Fitting a minibinder to the Tfx C-terminal domain

This site posed the problem of covering greasy side chains that lie among acids and bases, so a binder had to match both shape and charge. The target was the DNA binding protein Tfx C-terminal domain-containing protein from Halobacteria, possibly just one domain of it.

Target sequence: MSRANVSSVEASARDNVERAKETVAFAEALSAPVRVEIPAGTDLYDAPQRVYDACDEAGVKVSQTAPDLMKTIGERAGDAVYGREVRERLLVTVAADGRIRVR

Starting binder, 94 residues: MSLVEVLDERRPDFPDYNRDLYLLFEYAKYLDRKINRGEYERTREGLEHAAESYYEIYDELSEEEKEKLKEEMELLREYIYRLFEKIDEKERQQ

Backbone model:
């Protein structure tokens, strides 16, 4: 097998791994045991408590710190914020292993 | 000068300002305001999560970062502990 052929195979394999990671992440978000809506108008500093309350009730341990939650949710609320108010309804999902996704 | 005032006054001047510590401090201040409004049960749960966050941040710091941020970490830890005491005092006064 030539060097060019090996390089092409490696690049294709790497692309397939990245696609698989994206598919797994999407499927996990759809099947997450905890789903928390963050309404428009919510104070960003209240958002971690909403997530923690839902997870505590469901028996799921969140794997991220309160600052991590604020950063992840705040990035999603990003350019629409003129303070710390969430300007659009967000969906936070928490997987069984405690990983979160924000849509 | 209160602990909150010390932390607020010194944040811009700290050469190794850590965003996780800043956000945790802001979260603790938010919880402090909820204590003042009489929201004890949910706020105590929030404080437990804040304390857990503190130790996770500490565990994630390198030894160099721990030395550089020692003063900030100690002040923040003391503030969080004082908020637990504050809730207990307020509940006893009900």
């Amino acid at each position: 097998m030539s060097r060019a052929n090996v390089s092409s195979v490696e690049a294709s394999a790497r692309d397939n791994v990245e696609r698989a990671k994206e598919t797994v992440a999407f499927a996990e978000a759809l099947s997450a045991p905890v789903r928390v809506e963050i309404p428009a108008g919510t104070d960003l500093y209240d958002a971690p408590q909403r997530v923690y309350d839902a997870c505590d009730e469901a028996g799921v341990k969140v794997s991220q710190t309160a600052p991590d939650l604020m950063k992840t949710i705040g990035e999603r609320a990003g350019d629409a914020v003129y303070g710390r108010e969430v300007r659009e309804r967000l969906l936070v999902t928490v997987a069984a292993d405690g990983r979160i996704r924000v849509r | 000068m209160s602990l909150v005032e010390v932390l607020d006054e010194r944040r811009p001047d700290f050469p190794d300002y850590n965003r996780d510590l800043y956000l945790l401090f802001e979260y603790a201040k938010y919880l402090d305001r909820k204590i003042n409004r009489g929201e004890y049960e949910r706020t105590r749960e929030g404080l437990e999560h804040a304390a857990e966050s503190y130790y996770e941040i500490y565990d994630e710091l390198s030894e160099e970062e721990k030395e550089k941020l020692k003063e900030e970490m100690e002040l923040l830890r003391e503030y969080i502990y004082r908020l637990f005491e504050k809730i207990d005092e307020k509940e006893r006064q009900q």

The binder's second and third helices faced the target's Tyr45, Pro67 and Met70 and the polar residues around them. All structures here were computer models, and all effects on binding were predicted from them, not measured. Mutations always refer to the binder.

1. The first trial combined D20W, Y30N and G46S. Asp20 had paired with target Lys71 near the like-charged Asp68, Tyr30 had lain against target Tyr45 and hydrogen-bonded to Asp46, and Gly46 had grazed target Gln49. The predicted loss was large. No reliable complex emerged; losing the ring and the salt bridge together may have been too much.

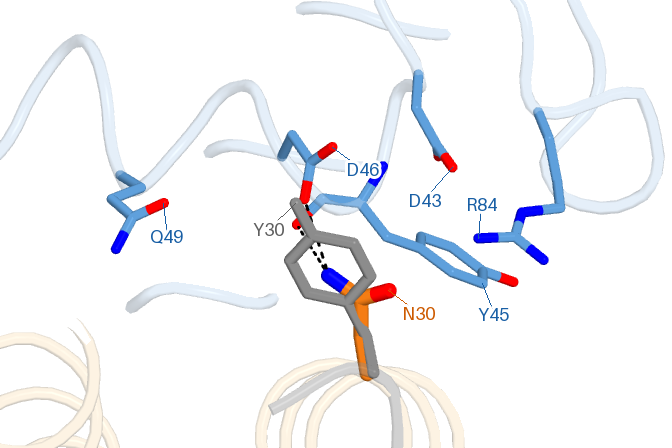
Y30N near target Tyr45, Asp46 and Gln49, with the old side chain gray, the new one orange and target residues blue. Only one of the repeated predictions is pictured each time, with dashes for its possible hydrogen bonds; the discussion ignores those that don't recur across predictions.

2. K34E and E56R reversed the charges of Lys34, which hydrogen-bonded to target Gln49, and Glu56, which rested on target Thr65. By the model, this variant was far less likely to bind. Its placement was uncertain, but an acid at 34 could have been repelled by the target's nearby Asp46.

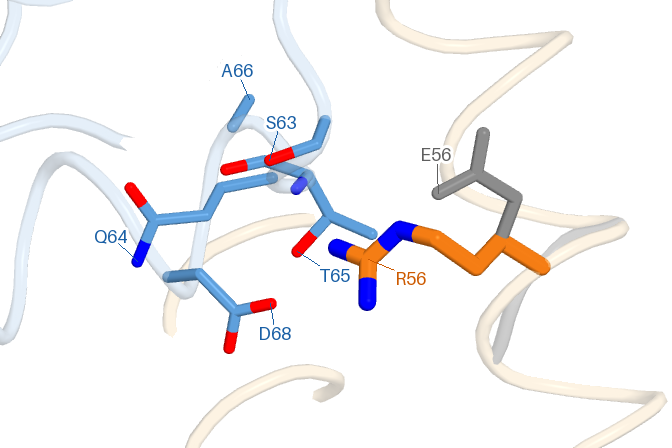
E56R laid onto the earlier design's pose, near target Ser63, Thr65 and Asp68.

3. Next came E26L, Y30M and T43Y. Glu26 and Tyr30 had both leaned on target Tyr45, while Thr43 only brushed target Gln49. The variant scored far below the starting design and found no dependable fit. Methionine cannot donate tyrosine's hydrogen bond to target Asp46, one possible cause among several.

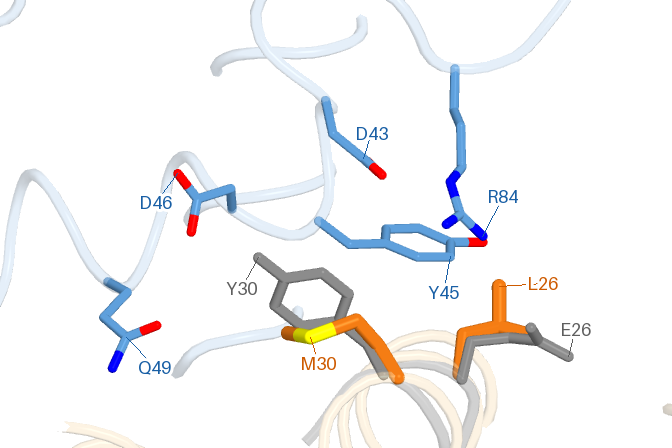
Y30M and E26L laid onto the earlier design's pose, near target Tyr45 and Asp46.

4. R42A and E52A removed the salt bridges from Arg42 to target Asp53 and from Glu52 to target Lys61. Arg42 also made a backbone hydrogen bond with target Gln49. The pair was predicted to be harmful. The docking became uncertain, perhaps because both ion pairs went at once.

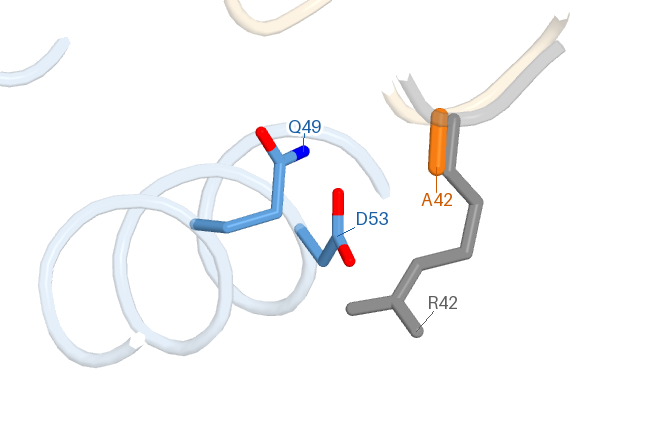
R42A with target Gln49 and Asp53.

5. L23H replaced a leucine nestled against target Pro67, Met70 and Lys71, and E52D shortened the acid that reached target Lys61. Binding was predicted to be much weaker. The model could not settle on a complex, and a polar imidazole plausibly suited that greasy patch poorly.

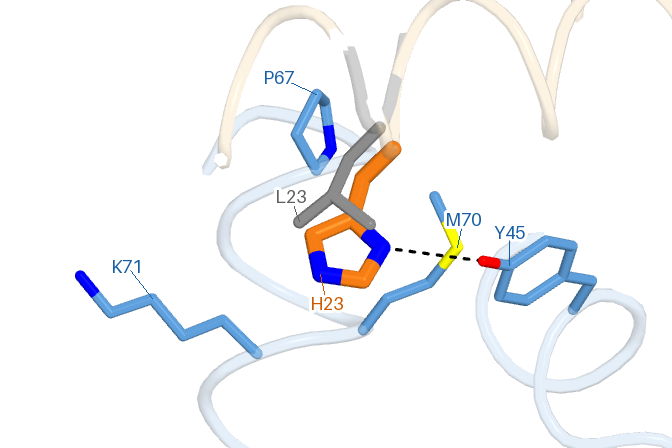
L23H among target Tyr45, Pro67, Met70 and Lys71.

6. R19E, Y30H and I87L came together. Arg19 had scarcely reached target Lys71, Tyr30 had engaged target Tyr45 and Asp46, and Ile87 had no lasting target contact. The result was a predicted gain, and all three mutations entered the best design so far. His30 preserved the ring contact and hydrogen bond, Glu19 settled against Lys71, and binder Glu45 no longer crowded target Asp53 and Asp56. Swapping a base for an acid beside a lysine may have helped, though no mutation was isolated.

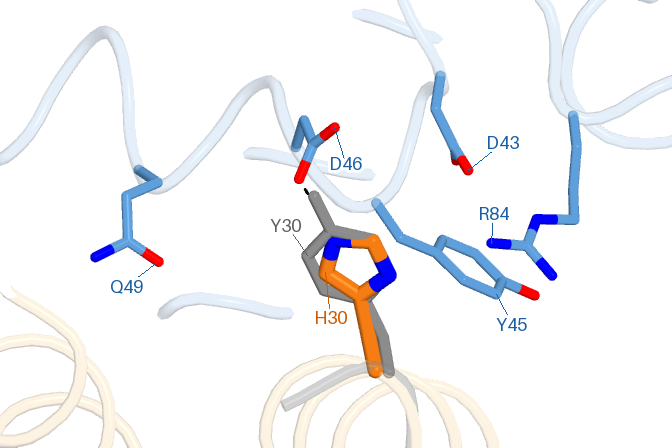
Y30H with target Tyr45, Asp46 and Arg84.

7. R42A was paired with E56I. Arg42 now formed salt bridges with target Asp53 and Asp56, and Glu56 still lay on target Thr65. The combination was predicted to be harmless but no better, and was not kept. Ala42 retained the backbone hydrogen bond to target Gln49, and Ile56 touched Thr65. The arginine's salt bridges thus seemed dispensable here, unless isoleucine offset their loss.

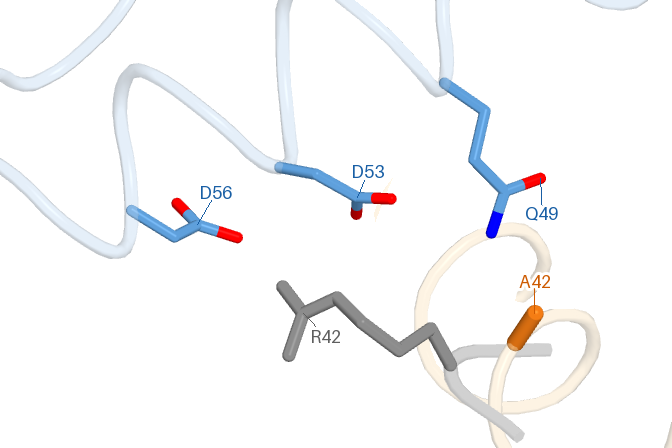
R42A with target Gln49, Asp53 and Asp56.

8. E26K, R42G and G46K changed the binder's glutamate on target Tyr45, its arginine beside target Asp53 and its glycine skimming target Gln49. A large predicted loss followed, with no trustworthy binding arrangement. Glycine could have loosened the third helix, or lysine may not have fitted where there had been no side chain.

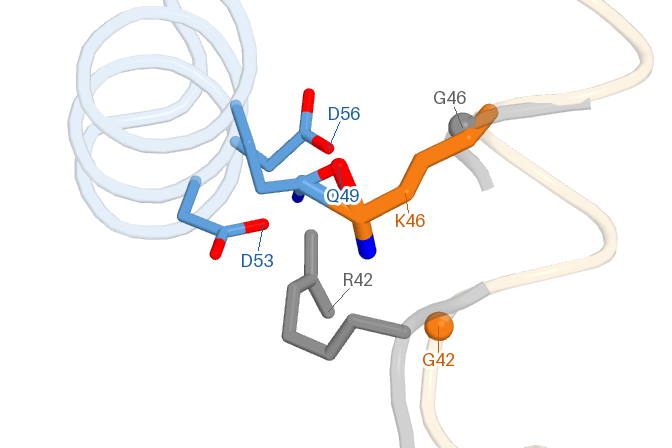
R42G and G46K near target Gln49, Asp53 and Asp56.

9. R33M removed a positive charge close to target Arg84, and E52D again trimmed the partner of target Lys61. The variant scored level with the best design so far and was set aside. Neither new residue held a steady target contact. Relieved repulsion may have balanced the lost salt bridge, or neither mattered much. Either way, L23H became the likelier culprit in trial 5.

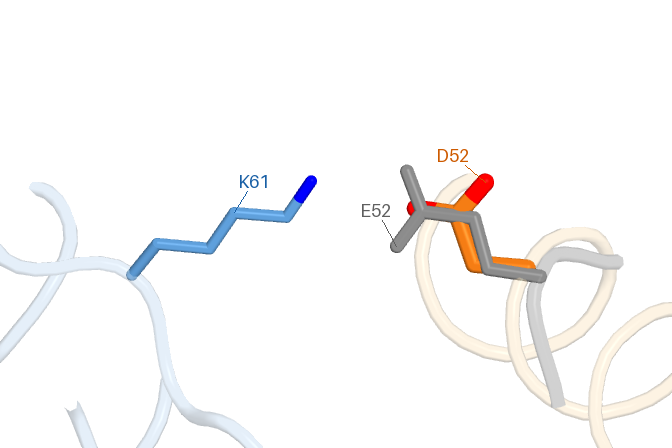
E52D with target Lys61.

10. Y22W and L23F enlarged Tyr22, which had no consistent target contact, and Leu23, which sat against target Pro67, Met70 and Lys71. This design was much less likely to bind, by the model, and could not be placed reliably. Phenylalanine is hydrophobic, so position 23 may have needed leucine's shape too, although the tryptophan could also have been responsible.

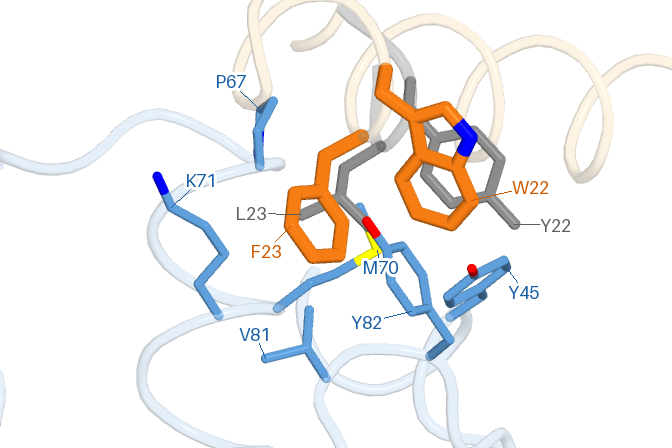
L23F and Y22W near target Pro67, Met70, Lys71 and Tyr82.

11. This trial made D20Y, H30S and S53V. Asp20 had paired with target Lys71, His30 had met target Tyr45 and Asp46, and Ser53 had touched target Thr65 while hydrogen-bonding to the backbone of Ala66. The set was predicted to be very harmful, leaving no convincing complex. Valine lacks the hydroxyl for that bond and serine lacks a ring to cover Tyr45, so either could have contributed.

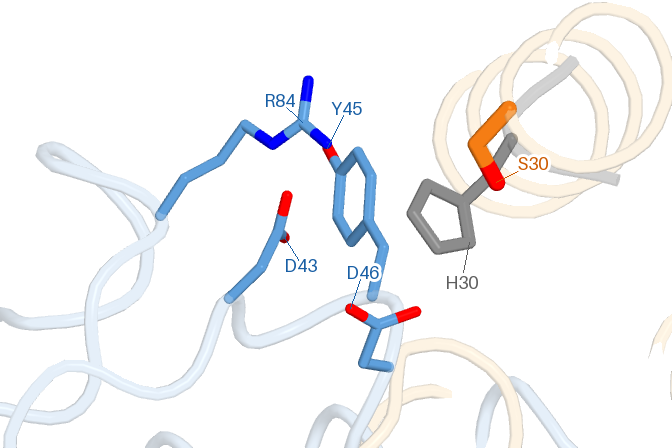
H30S laid onto the earlier design's pose, near target Tyr45, Asp46 and Arg84.

12. E60R alone reversed the charge of a third-helix residue with no steady hold on the target. The variant was predicted to bind more tightly and became the best design so far. Arg60 formed a salt bridge with target Asp68, while binder Glu19 lost its contact with target Lys71. The long, basic side chain probably helped by reaching an acid that glutamate could not pair with.

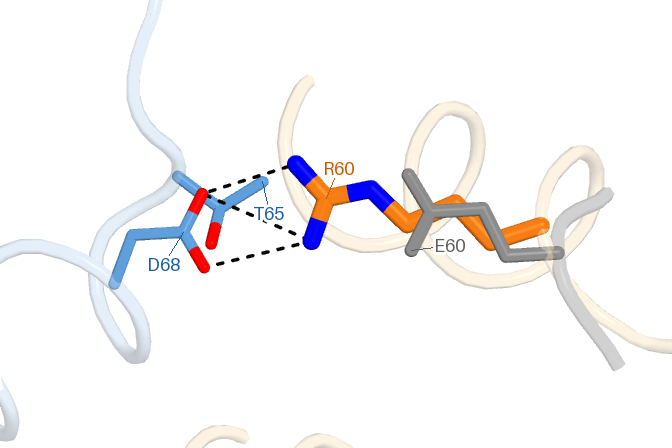
E60R with target Thr65 and Asp68.

13. G46R and I57R put arginines in place of Gly46, at the fringe of target Gln49, and Ile57, which rested on target Pro67. The design scored far below the best design so far. No credible pose was found; crowding at 46 or a charge against the nonpolar proline could have explained it.

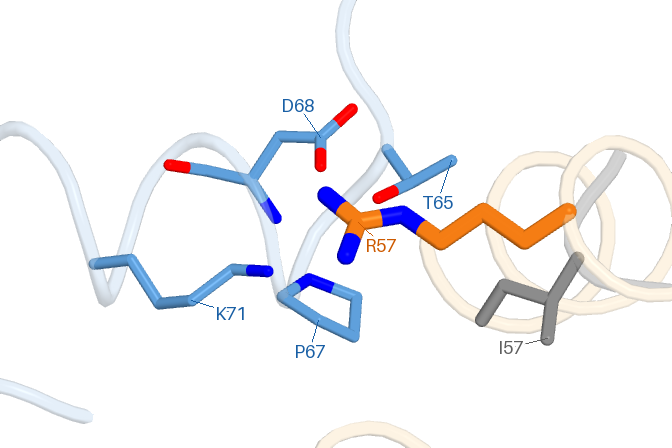
I57R laid onto the earlier design's pose, near target Pro67, Asp68 and Lys71.

14. L75P and R92A altered fourth-helix residues, neither in regular contact with the target. They were predicted to be helpful together, and both were carried forward. The new residues also stayed off the target, so the contacts did not explain the result, and proline usually strains a helix.

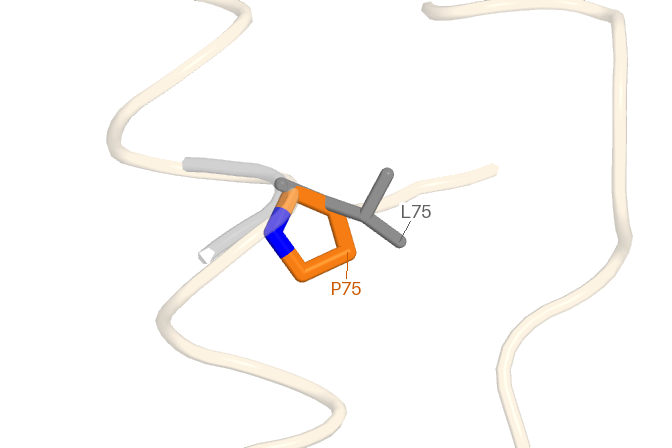
L75P, with no target residue close enough to be drawn.

15. E56L by itself replaced the glutamate lying on target Thr65. Predicted binding was essentially unchanged, and the mutation was dropped. Leucine touched the same threonine, suggesting that this contact needed side-chain carbons more than it needed a charge.

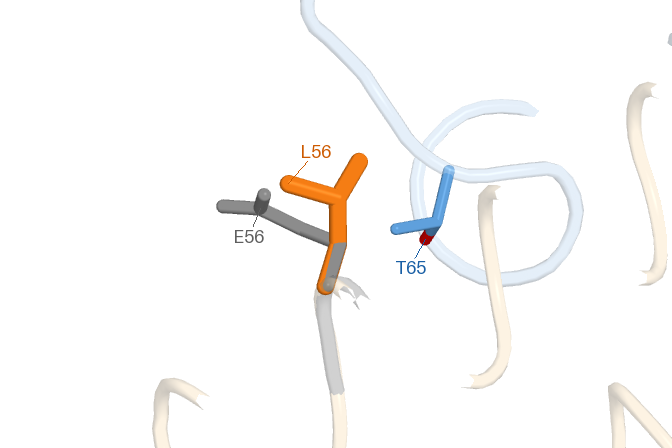
E56L with target Thr65.

16. D20L and E56K removed the aspartate between target Lys71 and Asp68 and the glutamate on target Thr65. The model rated this variant more likely to bind, and both mutations were kept. Leu20 lay against target Pro67 and Asp68, and Lys56 added a hydrogen bond to the backbone of target Ser63 while still touching Thr65. Binder Glu19 took over the salt bridge to Lys71, though binder Glu26 and Lys34 lost hydrogen bonds to target Tyr45 and Gln49. Trading repulsion for nonpolar contact probably helped, but the new hydrogen bond could have too.

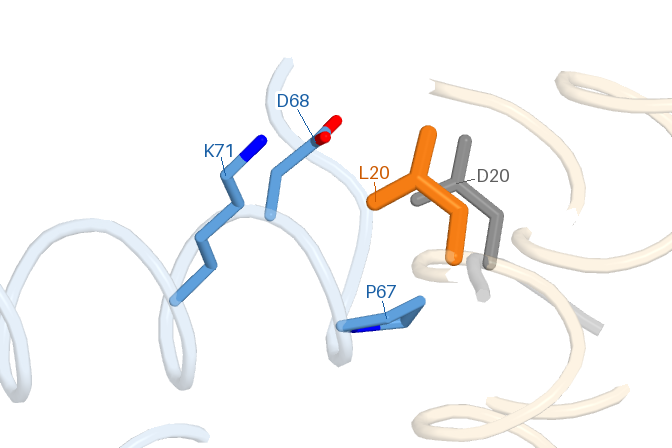
D20L with target Pro67, Asp68 and Lys71.

The design from trial 16 was the best overall, carrying R19E, D20L, Y30H, E56K, E60R, L75P, I87L and R92A. It was predicted to bind far more tightly than the start, with a confidently modelled interface.

Final sequence: MSLVEVLDERRPDFPDYNELLYLLFEYAKHLDRKINRGEYERTREGLEHAAESYYKIYDRLSEEEKEKLKEEMEPLREYIYRLFEKLDEKEAQQ

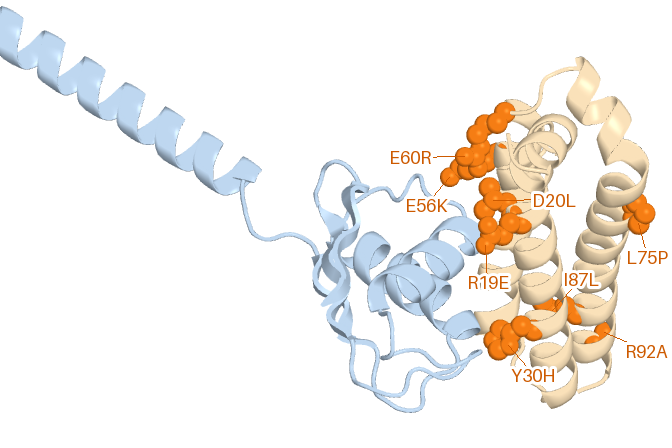
The final complex, with the target pale blue, the binder pale orange and side chains that differ from the start as orange spheres.

The predictions favored a nonpolar center, with binder leucines at 20, 23 and 24 around target Pro67 and binder Tyr27 against target Ala66 and Met70. Binder position 30 appeared to need a hydrogen-bonding ring, histidine or tyrosine, for target Tyr45 and Asp46, and binder Ser53 supplied a small hydroxyl for the Ala66 backbone. At the rim, the favored design placed an acid at 19 for target Lys71, lysine at 56 for the target's Ser63 backbone and arginine at 60 for target Asp68, the only gain traced to a single mutation. The salt bridges from binder positions 42 and 52 looked negotiable separately, but perhaps not together.

The predictions disfavored designs with rings at binder positions 20 or 23, no ring at 30, an acid at 34, anything tried in place of Gly46, valine at 53 or arginine at 57. Each was tested only alongside other mutations, so these remained cautions rather than rules.